The target is the tail attachment protein, or possibly one domain of it: MVDFAEIADLIADTVADEGLGETVVLTTVTAGTYDPATGLTTPSTTTASVQATIEEYEGAELIAGLGAAGDKKVSIPAAQLSAAPKPTDKVTVATIVYAVVSVRTERAGGVDLLYVLQCRKA

The starting nanobody, numbered sequentially along its chain: EVQLQESGGGLVQAGGSLRLSCAASGSTSSLLLAGWYRQAPGKQREVVAVINIRGKPIYVDSVKGRFTISRDNAKNTVYLQMNSLKPEDTAVYYCNVIDLGGGFSFEWGKGTLVTVSS

Backbone model:
């Protein structure tokens, strides 16, 4: 049996340490909790700066419908996050905000290794 | 798909040396991380050494100073030079690659047996 948690850490370290990735900001929205004092439920947002690789979708992927022209494929090593990104999240690359269209999780041995986000300019 | 072929295993006396090779072929475009793992009978497969696309190696503590990982990107081949071998190094050694080009790929070789006799 392979220690996939160690592999997940090595993926994240490699992307961060070798200049293979760039910093992106993941903005997540979480459901709030009911506040009986106000009678309201207020959603919260959090941000995380992570190292990620950014690629374009290639011709075969576009033909297969896996992405659209102009979308970005943002690959985030999973060890940097406590939870998988969701389509309600946003990704900021430099100053440009992208909507998350879809998320694919690459797993092995019950461990998340990589999140692959299809991102579209808002 | 990526196909991996390990070679270089065998029987060696303690204190000896072996060099393992792992050739990658198929639809490889860029290999983010390549490495050697080993599995002794009845044990979990463990990391031995990994090397990134720029040639920076990372070793588990038990092999530092004895093993050297290297890669030849032109040949898509990863090497493990194993010196000062000990009986506890006896295991099946597996090559593994992680490739982000054209989609995520996580591939294992078939393994090569290393036996170190005392």
């Amino acid at each position: 049996m392979v220690d996939f948690a160690e592999i997940a850490d090595l993926i994240a370290d490699t992307v961060a340490d070798e200049g293979l990735g760039e910093t992106v900001v993941l903005t997540t929205v979480t459901a709030g909790t009911y506040d009986p004092a106000t009678g309201l439920t207020t959603p919260s947002t959090t941000t995380a700066s992570v190292q990620a690789t950014i690629e374009e979708y290639e011709g075969a992927e576009l033909i297969a419908g896996l992405g659209a022209a102009g979308d970005k494929k943002v690959s985030i090593p999973a060890a940097q996050l406590s939870a998988a990104p969701k389509p309600t999240d946003k990704v900021t690359v430099a100053t440009i905000v992208y909507a998350v269209v879809s998320v694919r999780t690459e797993r092995a041995g019950g461990v998340d290794l990589l999140y692959v986000l299809q991102c579209r300019k808002a | 798909e990526v196909q991996l072929q390990e070679s270089g295993g065998g029987l060696v006396q303690a204190g000896g040396s072996l060099r393992l090779s792992c050739a990658a072929s198929g639809s490889t475009s860029s290999l983010l991380l390549a490495g050697w793992y080993r599995q002794a009978p009845g044990k979990q497969r463990e990391v031995v050494a990994v090397i990134n696309i720029r040639g920076k190696p990372i070793y588990v503590d038990s092999v530092k100073g004895r093993f050297t990982i290297s890669r030849d990107n032109a040949k898509n081949t990863v090497y493990l030079q194993m010196n000062s071998l000990k009986p506890e190094d006896t295991a099946v050694y597996y090559c593994n690659v992680i490739d982000l080009g054209g989609g995520f790929s996580f591939e294992w070789g078939k393994g090569t047996l290393v036996t170190v006799s005392s």

Every structure and binding outcome here comes from computation, and nothing has been measured.

## Round 1: R54G/F104L

In the binder's CDR2, Arg54 lies against target Glu18 and hydrogen-bonds to its backbone. Phe104 in CDR3 rests on target Glu106 and Leu114. The double substitution is a better predicted binder and becomes the current lead.

Gly54 only grazes Glu18, while Leu104 meets target Ser75 and Leu114. Binder Leu33 gains contact with target Ile11, and binder Asn52 hydrogen-bonds to target Thr14. Leucine may fit the surface more easily than a rigid ring, though either substitution could be responsible.

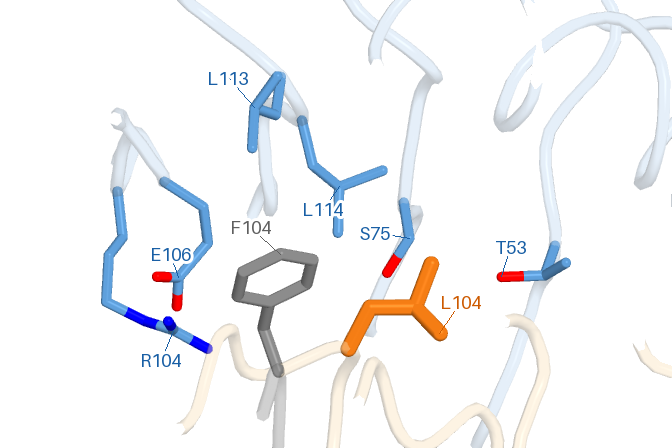
F104L near target Ser75, Glu106 and Leu114, with the old side chain gray, the new one orange and target residues blue. Throughout, dashed lines are the polar contacts of just the one model drawn; the discussion ignores those that don't recur across predictions.

## Round 2: G54E/G103A

Two binder glycines change: Gly54, which brushes target Glu18, and Gly103, which brushes target Glu55. Predicted affinity falls, and the lead stands.

The variant cannot be placed reliably on the target, so its contacts offer no explanation. Repulsion between Glu54 and the acidic Glu18 is one possibility.

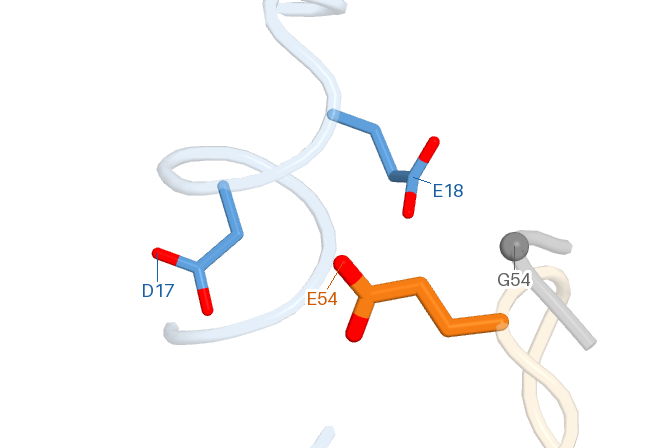
G54E with target Asp17 and Glu18.

## Round 3: A34M

Ala34 in CDR1 has no consistent contact with the target. With methionine here, the design comes out far ahead in the prediction and takes over as lead.

Met34 does not engage the target either. However, binder Lys56 gains a salt bridge to target Asp13 and the binder's Gly102 backbone bonds to target Glu55, while binder Ile98 leaves target Ile11. The effect appears indirect: the larger side chain may fill space within the nanobody and reposition its loops.

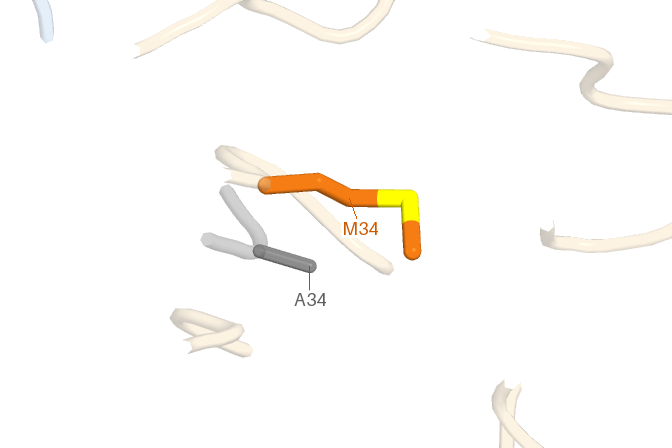
A34M, with no target residue close enough to draw.

## Round 4: Y59V/L100W

Binder Tyr59 skims target Val2, and Leu100 in CDR3 leans on target Leu114. The variant ranks lower and is dropped.

Val59 remains peripheral. Trp100 spreads over target Ile11, Val15, Thr53, Ser75, Pro77 and Leu114, hydrogen-bonding to Thr53. Yet the Lys56 salt bridge disappears, as do the binder's Val50 contact with target Ile7 and its Gly102 bond to target Arg104. The bulky ring may win its contacts by displacing others.

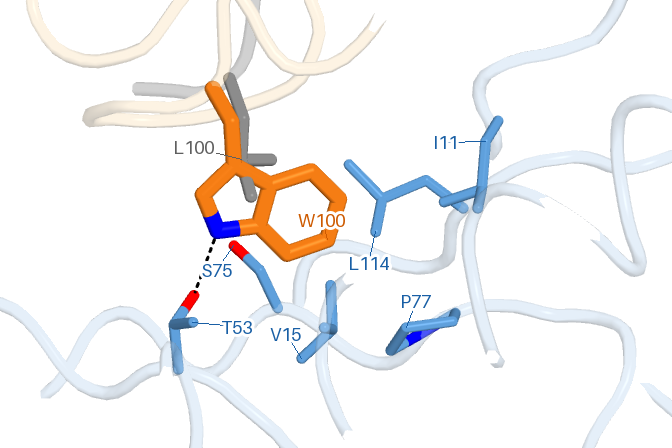
L100W among target Ile11, Val15, Thr53, Ser75, Pro77 and Leu114.

## Round 5: G101A/F106W

In CDR3, Gly101 sits at the fringe of target Glu55, and Phe106 covers target Ala108 and Leu113. Predicted affinity rises, and both substitutions are carried forward.

Ala101 stays at the fringe, and Trp106 keeps the same partners. Binder Ile58 now reaches target Ile7, while binder Leu104 adds contact with target Ile11 and a backbone hydrogen bond to target Glu106. Tryptophan may cover the hydrophobic patch more fully, or alanine may steady the loop.

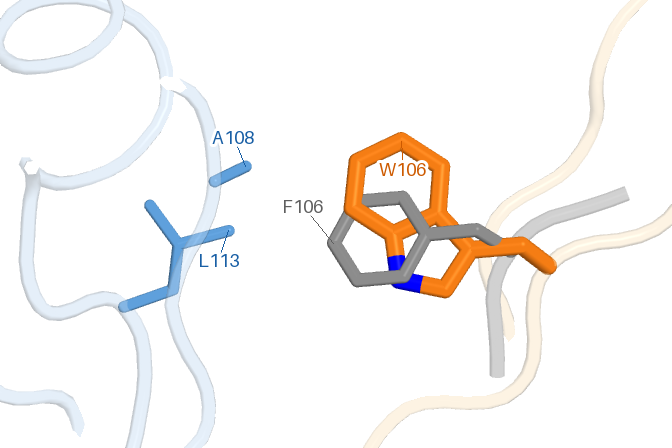
F106W with target Ala108 and Leu113.

## Round 6: G54Q/L104A

Binder Gly54 hardly meets target Glu18. Binder Leu104 nestles among target Ile11, Glu106, Leu113 and Leu114, with its backbone bonded to Glu106. This pair is predicted to be very harmful and is discarded.

Gln54 hydrogen-bonds to Glu18, but Ala104 retains only a faint touch on Glu106. The Lys56 salt bridge, the Gly102 bond to Glu55 and the Trp106 contact with Ala108 also go. Removing leucine's hydrophobic bulk probably costs more than an added polar contact returns.

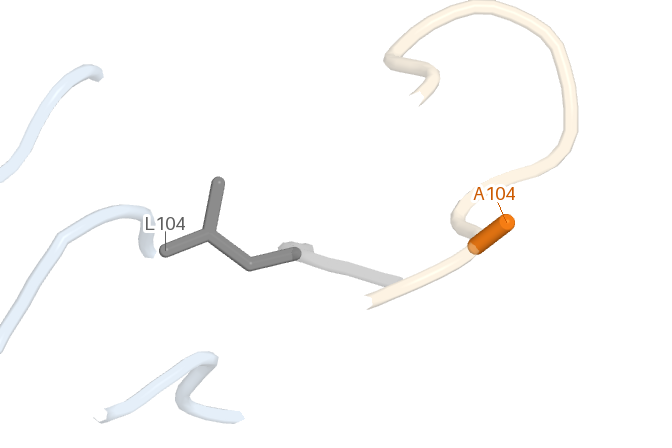
L104A, with the old binder laid onto the new pose and no target residue close enough to draw.

## Round 7: G102N/G103E

The binder's Gly102 backbone hydrogen-bonds to target Glu55 and Arg104, while Gly103 passes lightly over the strand residues around target Glu106. The result is a far poorer predicted binder, so the lead is unchanged.

Asn102 loses hold of the target. Glu103 forms a salt bridge with target Arg104 but also approaches the like-charged Glu106, and binder Leu104 loses its backbone bond. The new side chains may keep the loop from lying close to the strands.

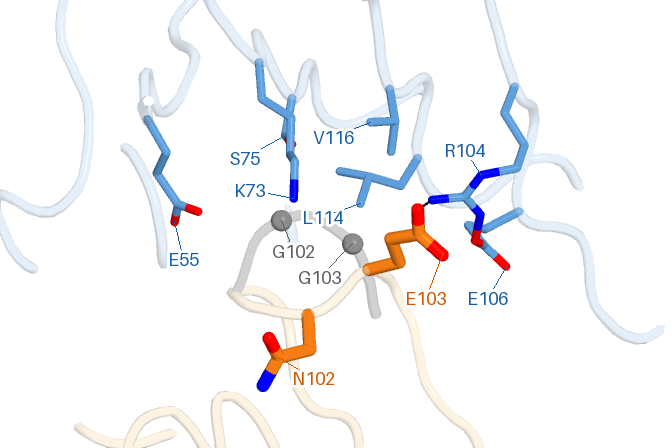
G102N/G103E with target Glu55, Lys73, Ser75, Arg104, Glu106, Leu114 and Val116.

## Round 8: G103H

Binder Gly103, in light contact with target Ser75, Arg104, Glu106, Leu114 and Val116, changes alone. Predicted affinity falls sharply, and the variant is set aside.

His103 only grazes Glu106. Binder Gly102 loses its bonds to target Glu55 and Arg104, and the Lys56 salt bridge breaks. In this sequence background, histidine seems to disturb the loop's seating.

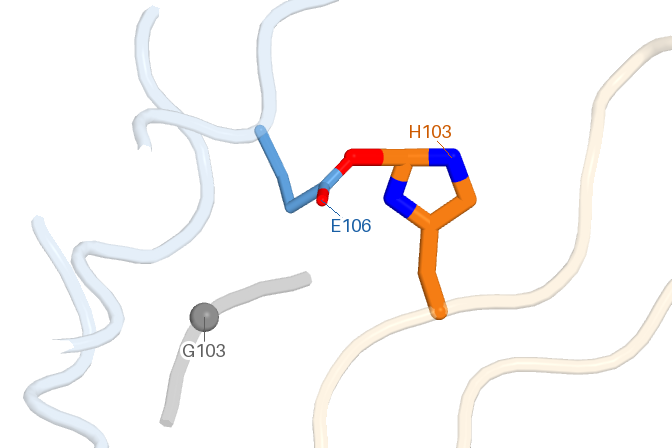
G103H near target Glu106, with the old binder laid onto the new pose.

## Round 9: G103M/L104W

Binder Gly103 skirts the target strands, and Leu104 links target Ile11 on the helix to Leu113 and Leu114. The variant comes out far behind in the prediction and is not kept.

Met103 makes little contact. Trp104 lies on target Glu106, Ala108 and Leu113, away from Ile11 and Leu114. Binder Leu32 gains target Val15, but binder Leu100 leaves Leu114 and the Gly102 bonds vanish. Together the larger residues may push CDR3 out of position.

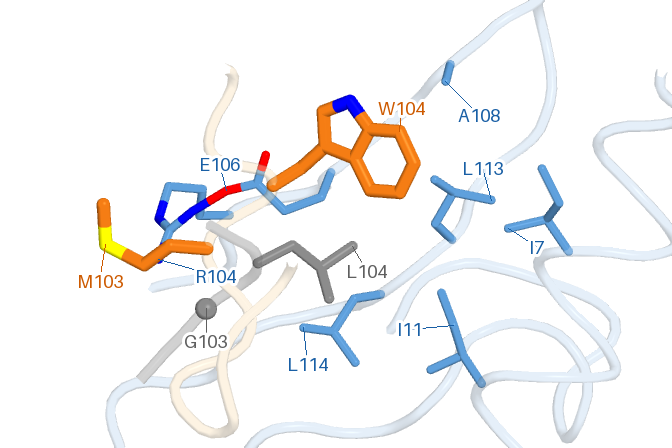
G103M/L104W with target Ile7, Ile11, Arg104, Glu106, Ala108, Leu113 and Leu114.

## Round 10: L32I/D99S/G103H

Leu32 in CDR1 rests on target Ile11 and Thr14. In CDR3, Asp99 has no lasting target contact and Gly103 skims the strands. The triple substitution ranks higher and becomes the current lead.

Ile32 keeps the same partners, Ser99 stays off the target, and His103 touches it lightly. Binder Val50 gains target Leu10, and binder Ile53 gains target Thr14 and Leu20, although a few contacts lapse, including the Gly102 bond to Arg104.

Because G103H alone is predicted to be very harmful, L32I, D99S or both must compensate. Removing Asp99 might reshape the loop or ease repulsion from this acidic target, but the contacts do not settle it.

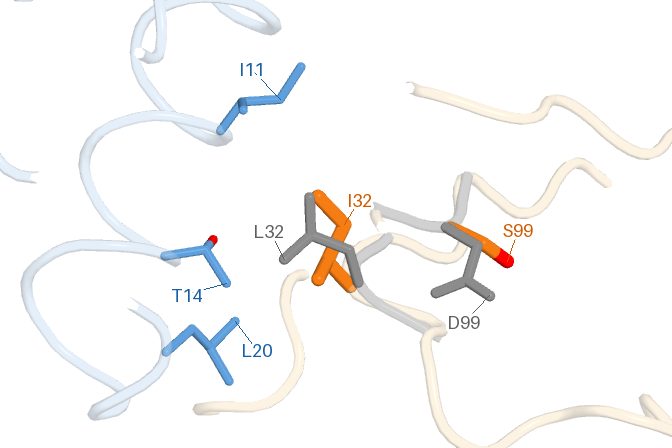
L32I/D99S with target Ile11, Thr14 and Leu20.

## Round 11: I58V/G102D

Ile58 in CDR2 lies along target Glu6, Ile7 and Leu10, and the binder's Gly102 backbone now bonds to target Glu55 and Ser75. The variant is a poorer predicted binder, and the lead holds.

Val58 reaches only Glu6, and binder Ile53 leaves target Glu18 and Leu20. Asp102 gains a salt bridge to target Lys73 and a backbone bond to target Arg104, but sits near target Glu55 and Glu61. Repulsion and lost hydrophobic contact could each contribute.

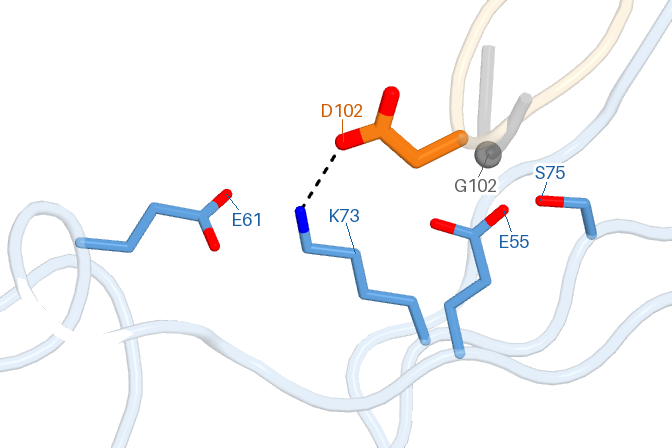
G102D with target Glu55, Glu61, Lys73 and Ser75.

## Round 12: L33F/N52F

Binder Leu33 and Asn52 both contact target Leu10, and Asn52 also hydrogen-bonds to target Thr14. Predicted affinity drops steeply, so neither substitution is kept.

No dependable binding arrangement emerges. The two rings may crowd the helix, and phenylalanine cannot replace asparagine's hydrogen bond.

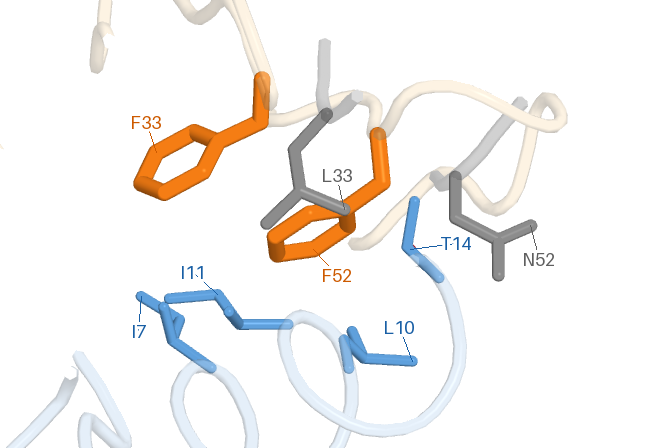
L33F/N52F with target Ile7, Leu10, Ile11 and Thr14.

## Round 13: L33Y/N52T

The same binder pair, Leu33 on target Leu10 and Asn52 on Leu10 and Thr14, changes to tyrosine and threonine. This design ranks far below the lead, which stays in place.

Both new residues touch Leu10, but the Thr14 hydrogen bond is gone. Binder Ile53 loses target Thr14 and Leu20, and binder Lys56 loses Leu10, while framework Tyr37 gains target Val2. As in round 12, the cause could be an aromatic at 33, the loss of Asn52, or both.

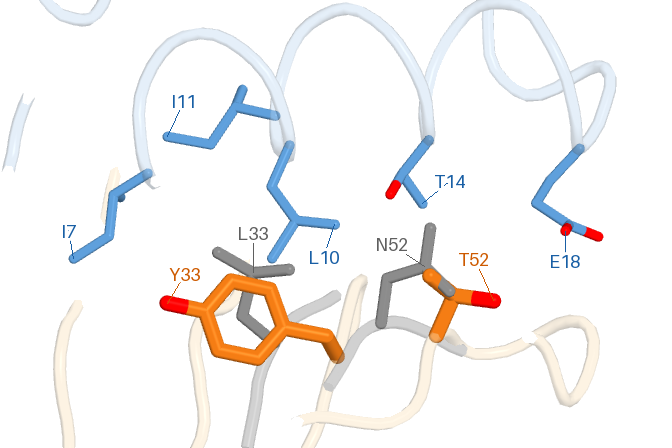
L33Y/N52T with target Ile7, Leu10, Ile11, Thr14 and Glu18.

## Round 14: K56L/I58K

Binder Lys56 rests on target Leu10 and pairs with Asp13, while binder Ile58 covers target Glu6, Ile7 and Leu10. Swapping charged and hydrophobic character is predicted to be harmful, and the swap is dropped.

Leu56 disengages and Lys58 scarcely reaches Leu10. Binder Ile32, Val50 and Asn52 also lose helix contacts. This suggests that the positive charge belongs near Asp13 and the hydrophobic group near Ile7.

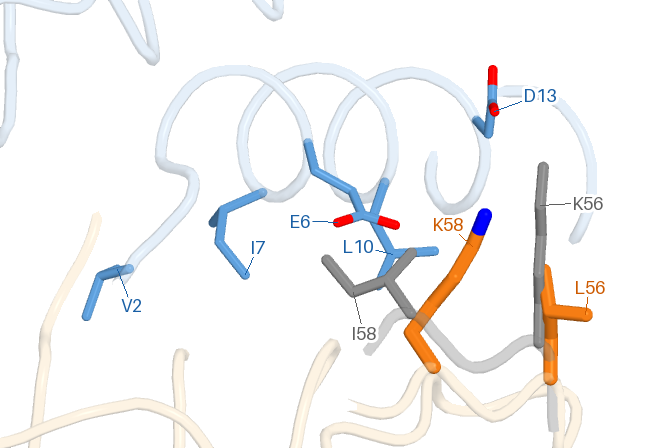
K56L/I58K with target Val2, Glu6, Ile7, Leu10 and Asp13.

## Round 15: A101R

Binder Ala101 lies at the edge of the interface, just brushing target Glu55. Arginine leaves predicted affinity about the same, and the lead keeps alanine.

Arg101 comes near target Glu55 and Glu58 without forming a salt bridge. It probably stays exposed to solvent, where opposite charge offers little.

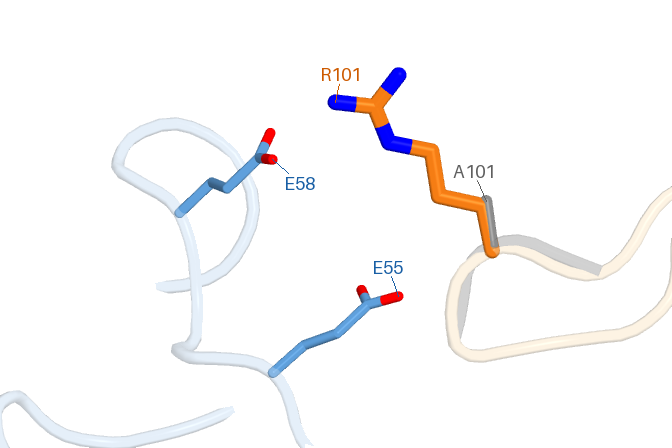
A101R with target Glu55 and Glu58.

## Round 16: I32N/L104Y

Binder Ile32 sits on target Ile11 and Thr14. Binder Leu104 contacts target Ile11, Leu113 and Leu114 and bonds to Glu106 through its backbone. The variant comes out behind in the prediction and is not adopted.

Asn32 leaves the target. Tyr104 lies on Glu106 and Leu114 but loses Ile11, Leu113 and the backbone bond. Binder Leu33 and Leu100 pick up Ile11, apparently without making up the loss. Both sites seem better suited to aliphatic side chains.

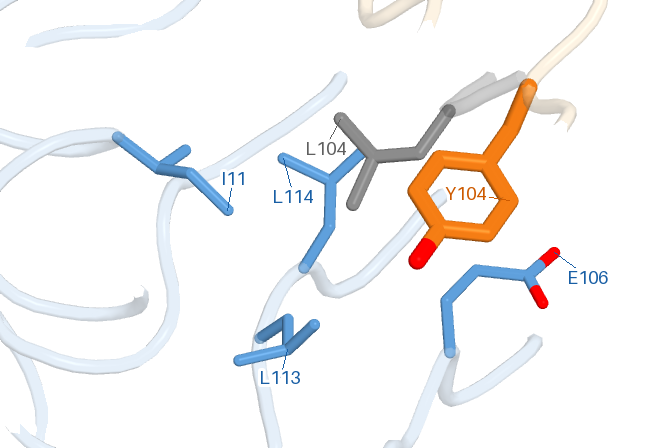
L104Y with target Ile11, Glu106, Leu113 and Leu114.

## What the predictions favor

The best design is the round 10 lead, carrying L32I/A34M/R54G/D99S/G101A/G103H/F104L/F106W. It is a far better predicted binder than the start, and its interface is modelled with confidence.

Its sequence: EVQLQESGGGLVQAGGSLRLSCAASGSTSSLILMGWYRQAPGKQREVVAVINIGGKPIYVDSVKGRFTISRDNAKNTVYLQMNSLKPEDTAVYYCNVISLAGHLSWEWGKGTLVTVSS

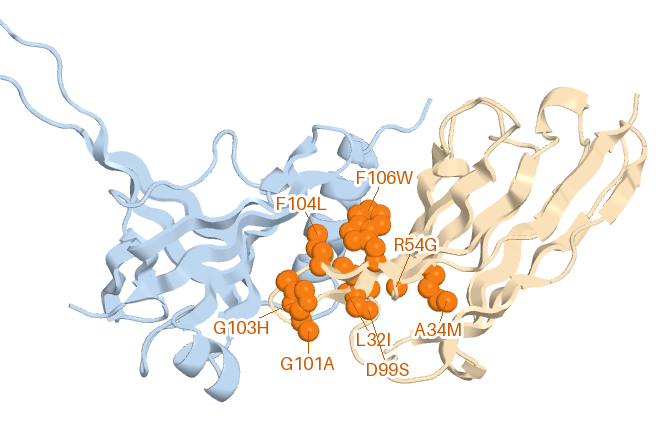
The whole final complex, with the target pale blue, the binder pale orange and side chains that differ from the start as orange spheres.

Along the target helix, the predictions favor aliphatic side chains at binder positions 32, 33, 50 and 58, covering target Ile7, Leu10 and Ile11. Binder Ile53 extends this cover to target Leu20. The favored polar anchors are binder Asn52, hydrogen-bonding to target Thr14, and binder Lys56, pairing with target Asp13.

Around target Leu113 and Leu114, the predictions favor leucine at binder positions 100 and 104, tryptophan at 106, and glycine at 102, whose backbone bonds to the strands. Methionine at 34 is predicted to help greatly without touching the target. Position 101 tolerates arginine, whereas histidine at 103 is favored only in the company of L32I/D99S.

The changes to avoid, mostly judged in pairs, are aromatics at binder positions 33, 100 and 104, alanine at 104, polar residues at 32 or 58, replacement of Asn52 or Lys56, and acidic side chains near the target's glutamates. A new hydrogen bond or salt bridge brings no predicted gain here when the surrounding contacts are lost.